# Nanobody variants against a glyoxalase-related protein

The target was the glyoxalase-related protein domain-containing protein from Enterobacteriaceae.

Target sequence: MSKELLMERISRFDLQDQGVEILLALDGFIVNEPLNVRQLKMHAKLMKNTLSTKGIVVKTTQSQELVALFHGFKDWRNAVDQLGSSES

Starting nanobody, numbered sequentially along the chain: QLQLVESGGGLVQAGGSMRLSCAASGTSFLVGMGWHRQAPGKQRELVARILFGKPTYDDSVKGRFTISRDNTKNTVYLQMNSLKVEDTAVYYCAALEFTLLYWQGTASTYWGQGTQVTVSS

All structures and effects on binding described here were computed rather than measured.

1. The first design changed the nanobody's phenylalanine 52 to histidine, and computed binding went down against the starting sequence, which remained the reference. In CDR2, Phe52 had nestled among the target's Met7, Ile10, Gln16, Gly19 and Leu23, with a backbone hydrogen bond to Ser11. The histidine variant could not be placed reliably, so its contacts were unknown, but a smaller, more polar ring probably suited this largely hydrophobic patch less well.

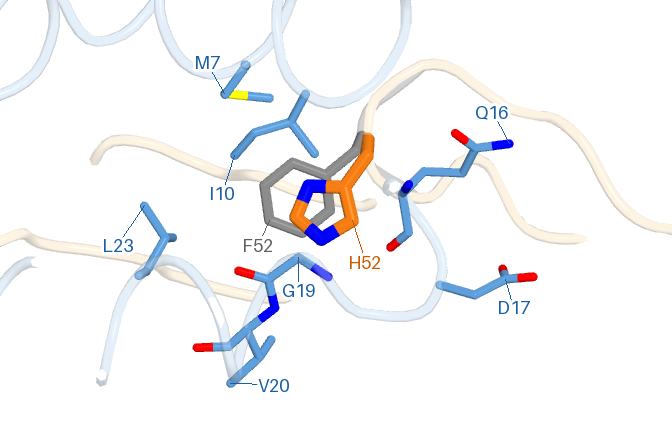
Phenylalanine 52 to histidine, overlaid on the reference pose near target Met7, Ile10 and Leu23, with the old side chain gray, the new one orange and target residues blue. Here and below, any dashes link polar atoms that lie close in one sampled model; only those that persist from model to model count as bonds in the text.

2. Mutating phenylalanine 98 to tyrosine in CDR3 left computed binding about level, and the reference stood. Both rings lay against the target's Leu23 and Leu24, and tyrosine added a hydrogen bond to the Leu23 backbone. Elsewhere, binder Trp103 lost touch with target Gly28. The extra hydrogen bond thus came with no net benefit.

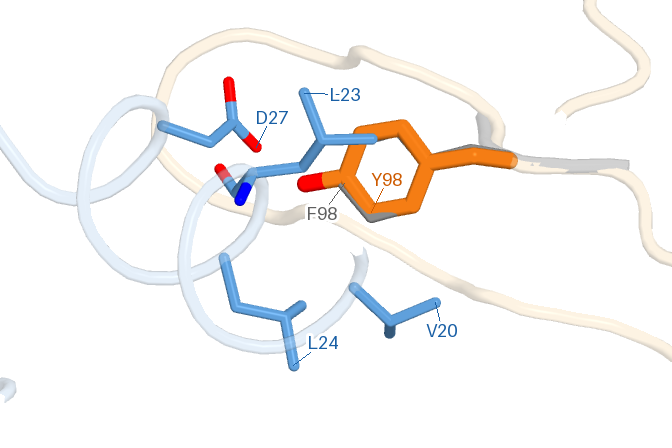
Phenylalanine 98 to tyrosine, beside target Val20, Leu23, Leu24 and Asp27.

3. Phenylalanine 29 to tryptophan, in CDR1, was strongly favored by the calculation, and this design became the reference. Tryptophan kept the contacts with target Lys3, Met7 and Leu23 and also reached Met1. In CDR3, Phe98 now touched target Val20, and the Leu101 backbone formed a hydrogen bond to target Asp27. The broader ring plausibly covered more of the nonpolar surface offered by the target's helices.

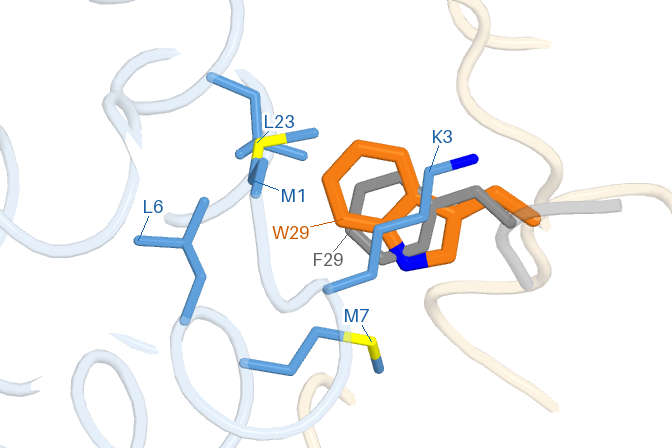
Phenylalanine 29 to tryptophan, among target Met1, Lys3, Leu6, Met7 and Leu23.

4. With leucine 101 changed to glycine, computed binding went up, and the mutation joined Trp29 in the reference. This CDR3 position made a backbone hydrogen bond to target Asp27 both before and after, so the contacts did not explain the gain. Glycine allows backbone angles that other residues resist, which may have helped the loop settle.

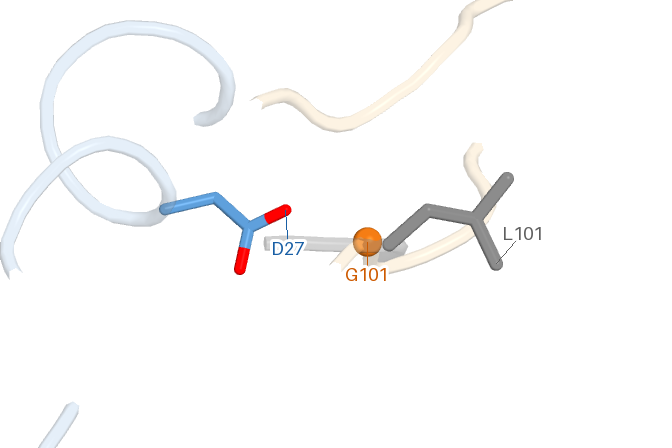
Leucine 101 to glycine, next to target Asp27.

5. Next door, tyrosine 102 to glutamine made little difference to the calculation and was not kept. Tyrosine had only grazed the target's Asp27 and Ile30, whereas glutamine bonded to Asp27 through its backbone. Meanwhile, binder Phe52 lost its hydrogen bond to target Ser11, so gain and loss may have cancelled.

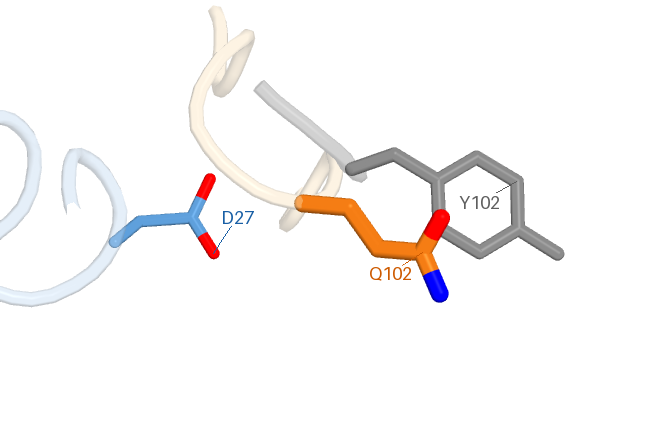
Tyrosine 102 to glutamine, with target Asp27.

6. Returning tryptophan 29 to phenylalanine sent computed binding sharply down, and the reference kept Trp29. This time phenylalanine touched the same target residues as tryptophan, Met1, Lys3, Met7 and Leu23, and binder Leu100 gained a contact with Met1. The identity of the partners therefore did not explain the drop; perhaps the smaller ring covered them less fully.

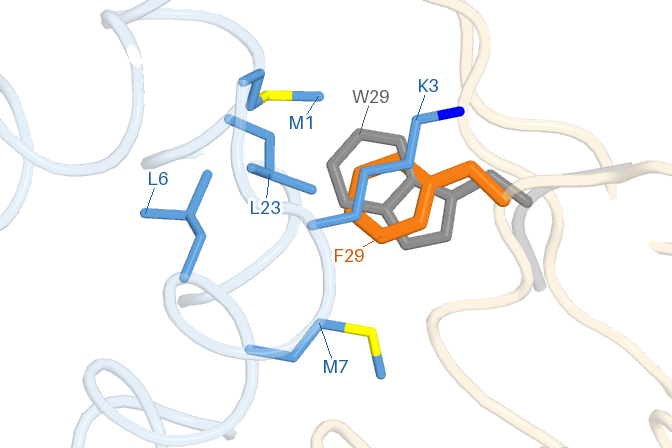
Tryptophan 29 to phenylalanine, facing target Met1, Lys3, Met7 and Leu23.

7. The calculation strongly disfavored phenylalanine 52 to glutamine, leaving the reference unchanged. No dependable bound arrangement emerged for this design. A flexible polar amide was presumably a poor substitute for the ring that had rested against target Met7, Ile10 and Leu23.

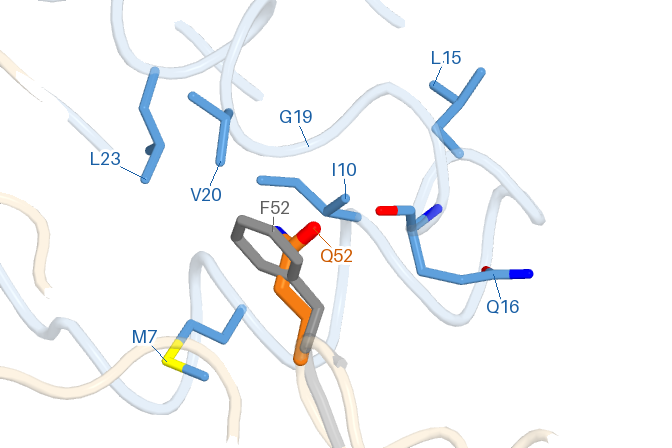
Phenylalanine 52 to glutamine, overlaid on the reference pose near target Met7, Ile10, Gln16 and Leu23.

8. Threonine 99 to arginine, in CDR3, was neither favored nor disfavored, and threonine stayed. Neither residue made a consistent contact with the target, which probably explained why a long, charged side chain could be introduced with so little effect.

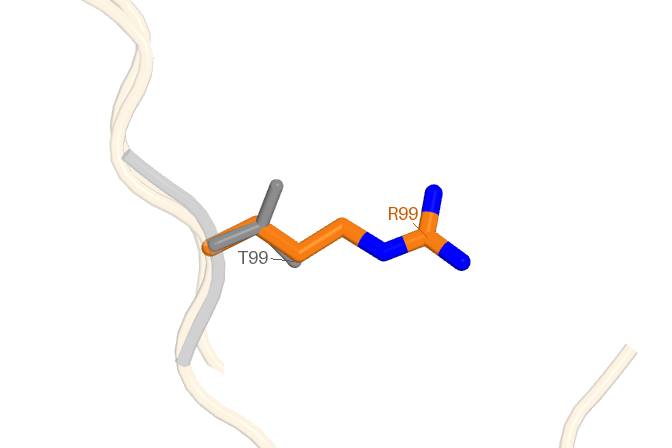
Threonine 99 to arginine, with no target residue near enough to show.

9. When valine 31 was mutated to tyrosine in CDR1, computed binding went far down, and the design was set aside. Valine had touched target Met7; tyrosine met Val20 instead, while binder Trp29 picked up target Leu6. The bulky ring may have disturbed the fit around Met7, a target residue also shared by the binder's Trp29 and Phe52.

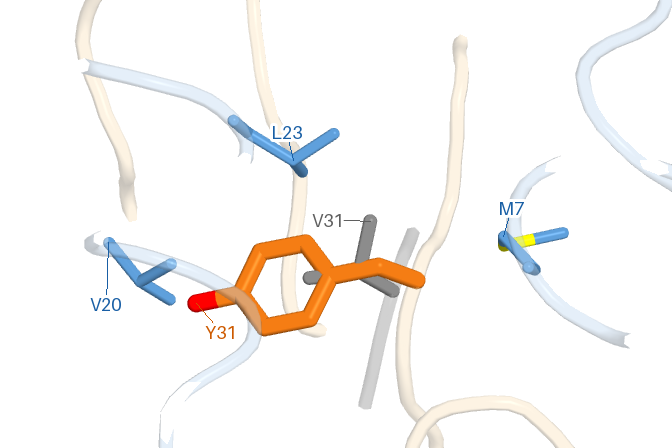
Valine 31 to tyrosine, near target Met7, Val20 and Leu23.

10. Computed binding held steady on changing leucine 100 to methionine, so the reference retained leucine. Either side chain at this CDR3 position lay against the target's Asp27 and Phe70, suggesting that these similarly sized hydrophobic residues did the same job.

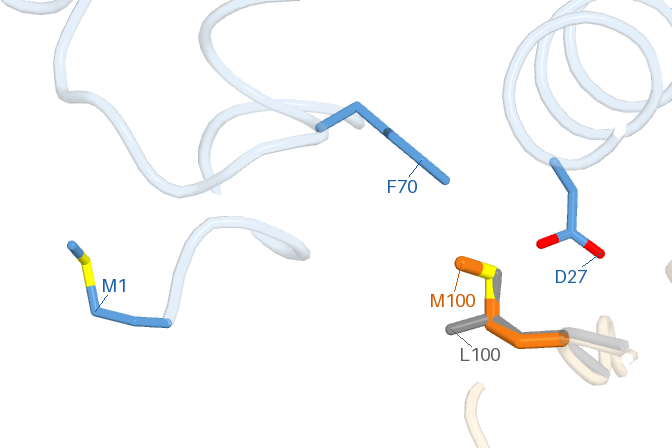
Leucine 100 to methionine, alongside target Met1, Asp27 and Phe70.

11. Glycine 105 to lysine, also in CDR3, was disfavored by the calculation and was not carried forward. The glycine backbone had formed a hydrogen bond to target Asp27, whereas lysine found no lasting partner. A new contact between binder Thr106 and target Leu24 did not make up the difference. Adding a side chain may have shifted this part of the loop away from Asp27.

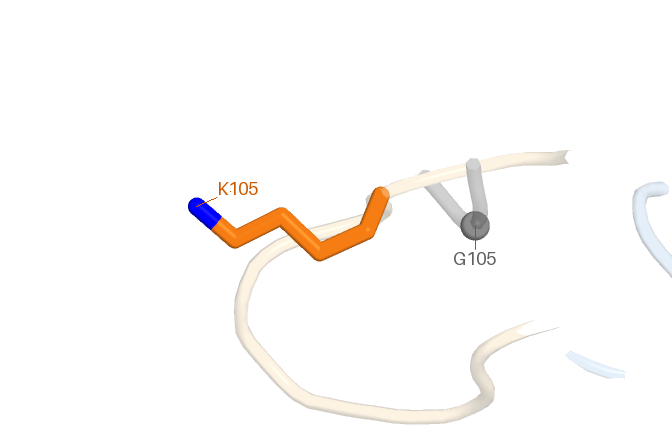
Glycine 105 to lysine, with the earlier binder overlaid on the new pose and no target residue near enough to show.

12. Changing tryptophan 29 to valine brought computed binding steeply down, and the reference held. The variant's position on the target was too uncertain to read contacts from. A short, branched side chain probably could not span the surface that tryptophan had covered across target Met1, Lys3, Met7 and Leu23.

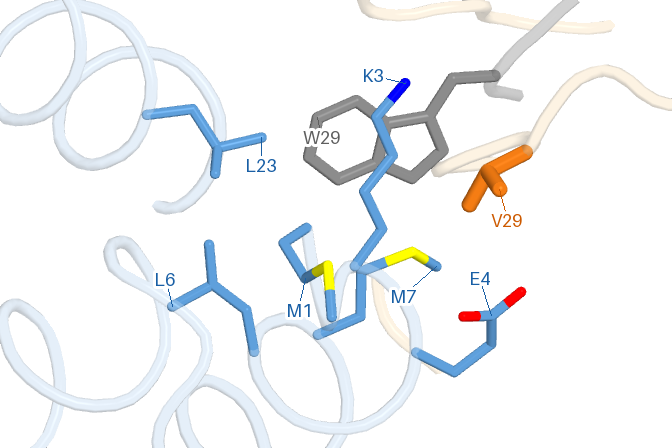
Tryptophan 29 to valine, with target Met1, Lys3, Met7 and Leu23.

13. The calculation was essentially indifferent to glutamine 104 to lysine, which was not adopted. From CDR3, glutamine had only brushed target Leu24 and Asp27. Lysine leaned more firmly on Leu24 but showed no salt bridge to Asp27, so placing a positive charge near that acid brought no evident reward.

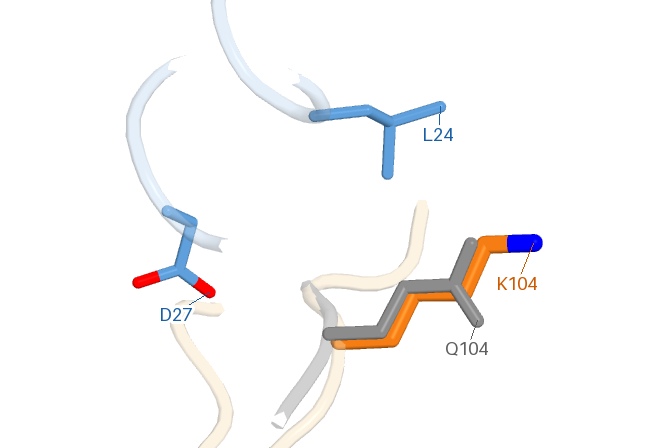
Glutamine 104 to lysine, beside target Leu24 and Asp27.

14. Tryptophan 29 to tyrosine was heavily disfavored, and tryptophan remained in the reference. The model gave no trustworthy placement to compare with the old contacts at target Met1, Lys3, Met7 and Leu23. As with phenylalanine, being aromatic appeared not to be enough here.

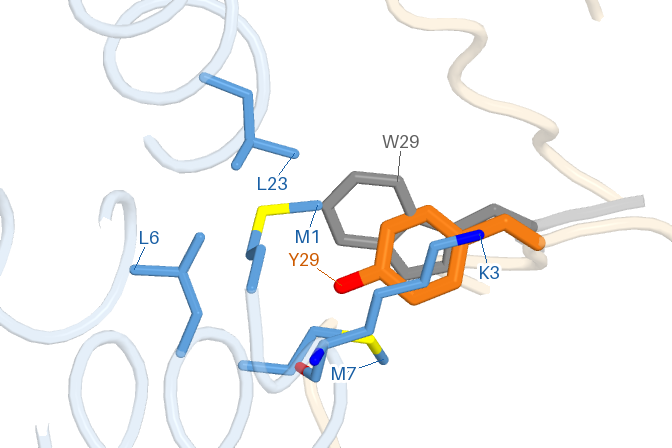
Tryptophan 29 to tyrosine, near target Met1, Lys3, Met7 and Leu23.

15. On mutating tryptophan 103 to glycine in CDR3, computed binding went up, making this design the reference. Tryptophan had rested against target Ile30. Glycine gave that up, but its backbone formed hydrogen bonds with target Asp27, including to the main chain, and the backbone of binder Gln104 also bonded to Asp27. Trp103 had made such bonds in the starting design, so glycine was not required for them, but removing the ring may have let the altered loop close around Asp27 more easily.

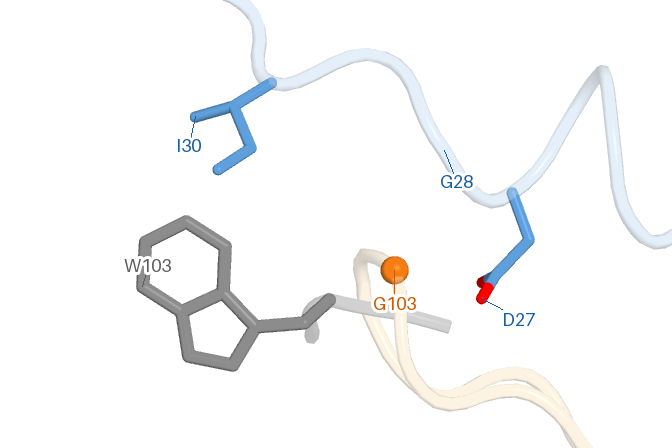
Tryptophan 103 to glycine, by target Asp27, Gly28 and Ile30.

16. Valine 31 to glutamine was strongly disfavored against the new reference and was dropped. Glutamine preserved valine's contact with target Met7 and added Leu23, so lost contact was not the explanation. Burying a polar amide among hydrophobic residues may have been costly. Together with the tyrosine result, this suggested a preference for a small, nonpolar side chain.

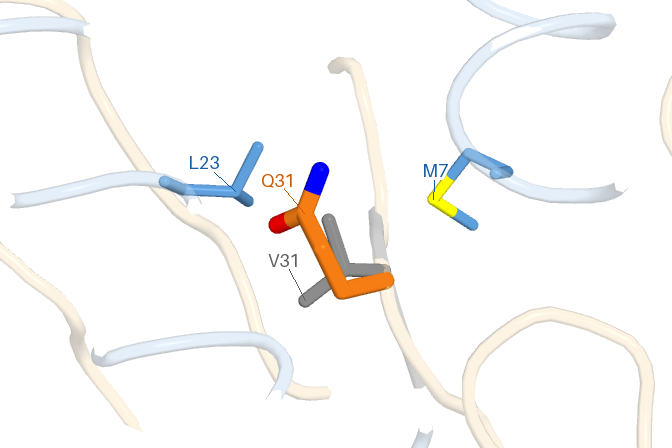
Valine 31 to glutamine, against target Met7 and Leu23.

17. Phenylalanine 52 to tyrosine left computed binding much as it was, and the reference did not change. Tyrosine kept the backbone bond to target Ser11 and most of the ring's contacts, while packing against target Val20 gave way to hydrogen bonds to the backbones of Gly19 and Val20. Those bonds may have just repaid the cost of taking the hydroxyl out of water.

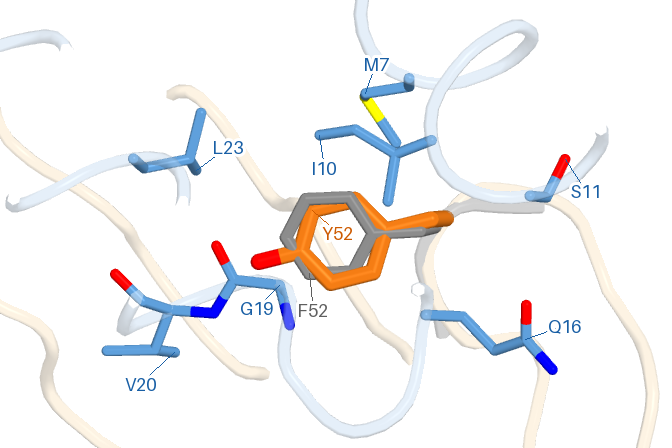
Phenylalanine 52 to tyrosine, among target Met7, Ser11, Gly19, Val20 and Leu23.

18. Tryptophan 29 to tyrosine was tried again, now alongside Gly103; computed binding went well down, and the reference stood. This time the variant could be placed. Tyrosine touched target Lys3 and Met7 but missed Met1 and Leu23. Binder Leu100 gained target Met1, while binder Ala107 lost target Val20. The result again pointed to a need for tryptophan's breadth.

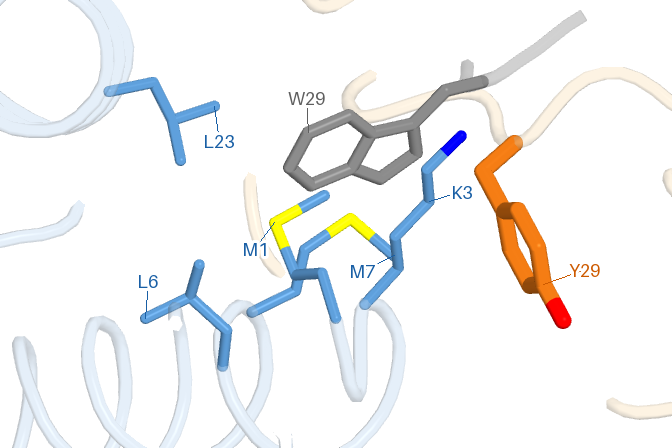
Tryptophan 29 to tyrosine, shown with target Met1, Lys3, Leu6, Met7 and Leu23.

19. Phenylalanine 52 to leucine was greatly disfavored by the calculation and was not retained. Leucine still met target Met7, Ile10, Gln16 and Gly19, but lost Val20, Leu23 and the hydrogen bond to Ser11. The binder's Val31 and Ala107 also parted from target Met7 and Val20, respectively. A new salt bridge from binder Lys54 to target Asp17 and a contact from binder Leu100 to target Met1 did not compensate. Hydrophobicity without the ring's reach seemed insufficient.

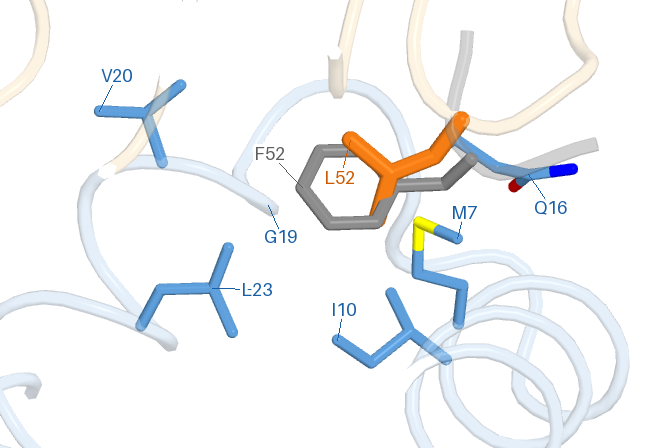
Phenylalanine 52 to leucine, near target Met7, Ile10, Val20 and Leu23.

The best design overall was design 15, which combined phenylalanine 29 to tryptophan, leucine 101 to glycine and tryptophan 103 to glycine. The calculation strongly favored it over the start, and its interface was predicted with confidence.

Final sequence: QLQLVESGGGLVQAGGSMRLSCAASGTSWLVGMGWHRQAPGKQRELVARILFGKPTYDDSVKGRFTISRDNTKNTVYLQMNSLKVEDTAVYYCAALEFTLGYGQGTASTYWGQGTQVTVSS

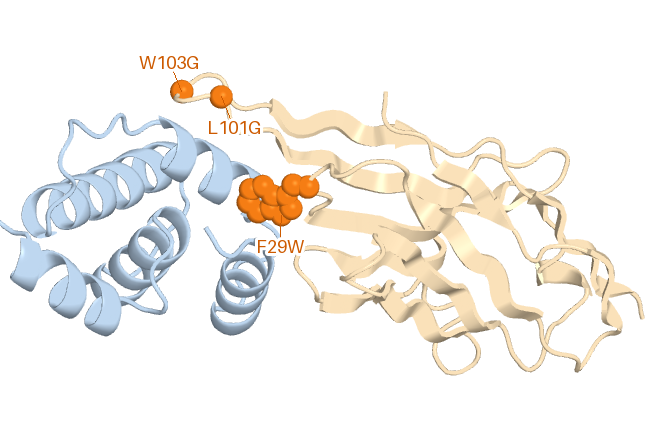
The final complex, with the target pale blue, the binder pale orange and side chains that differ from the start as orange spheres.

The predictions favored a binder that covered the target's helical surface around Met7 and Leu23 with large aromatic side chains. Binder position 29 preferred tryptophan by a wide margin over phenylalanine, tyrosine or valine. Position 52 accepted phenylalanine or tyrosine, but not histidine, glutamine or leucine. Beside them, position 31 did best with small, nonpolar valine. There was more latitude at position 98, where phenylalanine or tyrosine covered target Leu23 and Leu24, and at position 100, where leucine or methionine met target Asp27 and Phe70.

Around target Asp27, the predictions favored backbone hydrogen bonds from binder residues 101 to 105, with glycine preferred over the alternatives tried at 101, 103 and 105. Added positive charge offered nothing at 99 or 104 and was disfavored at 105. The changes to avoid, by these calculations, were shrinking the aromatic anchors, putting a larger or polar residue at 31, and placing bulky side chains at those glycine positions in CDR3.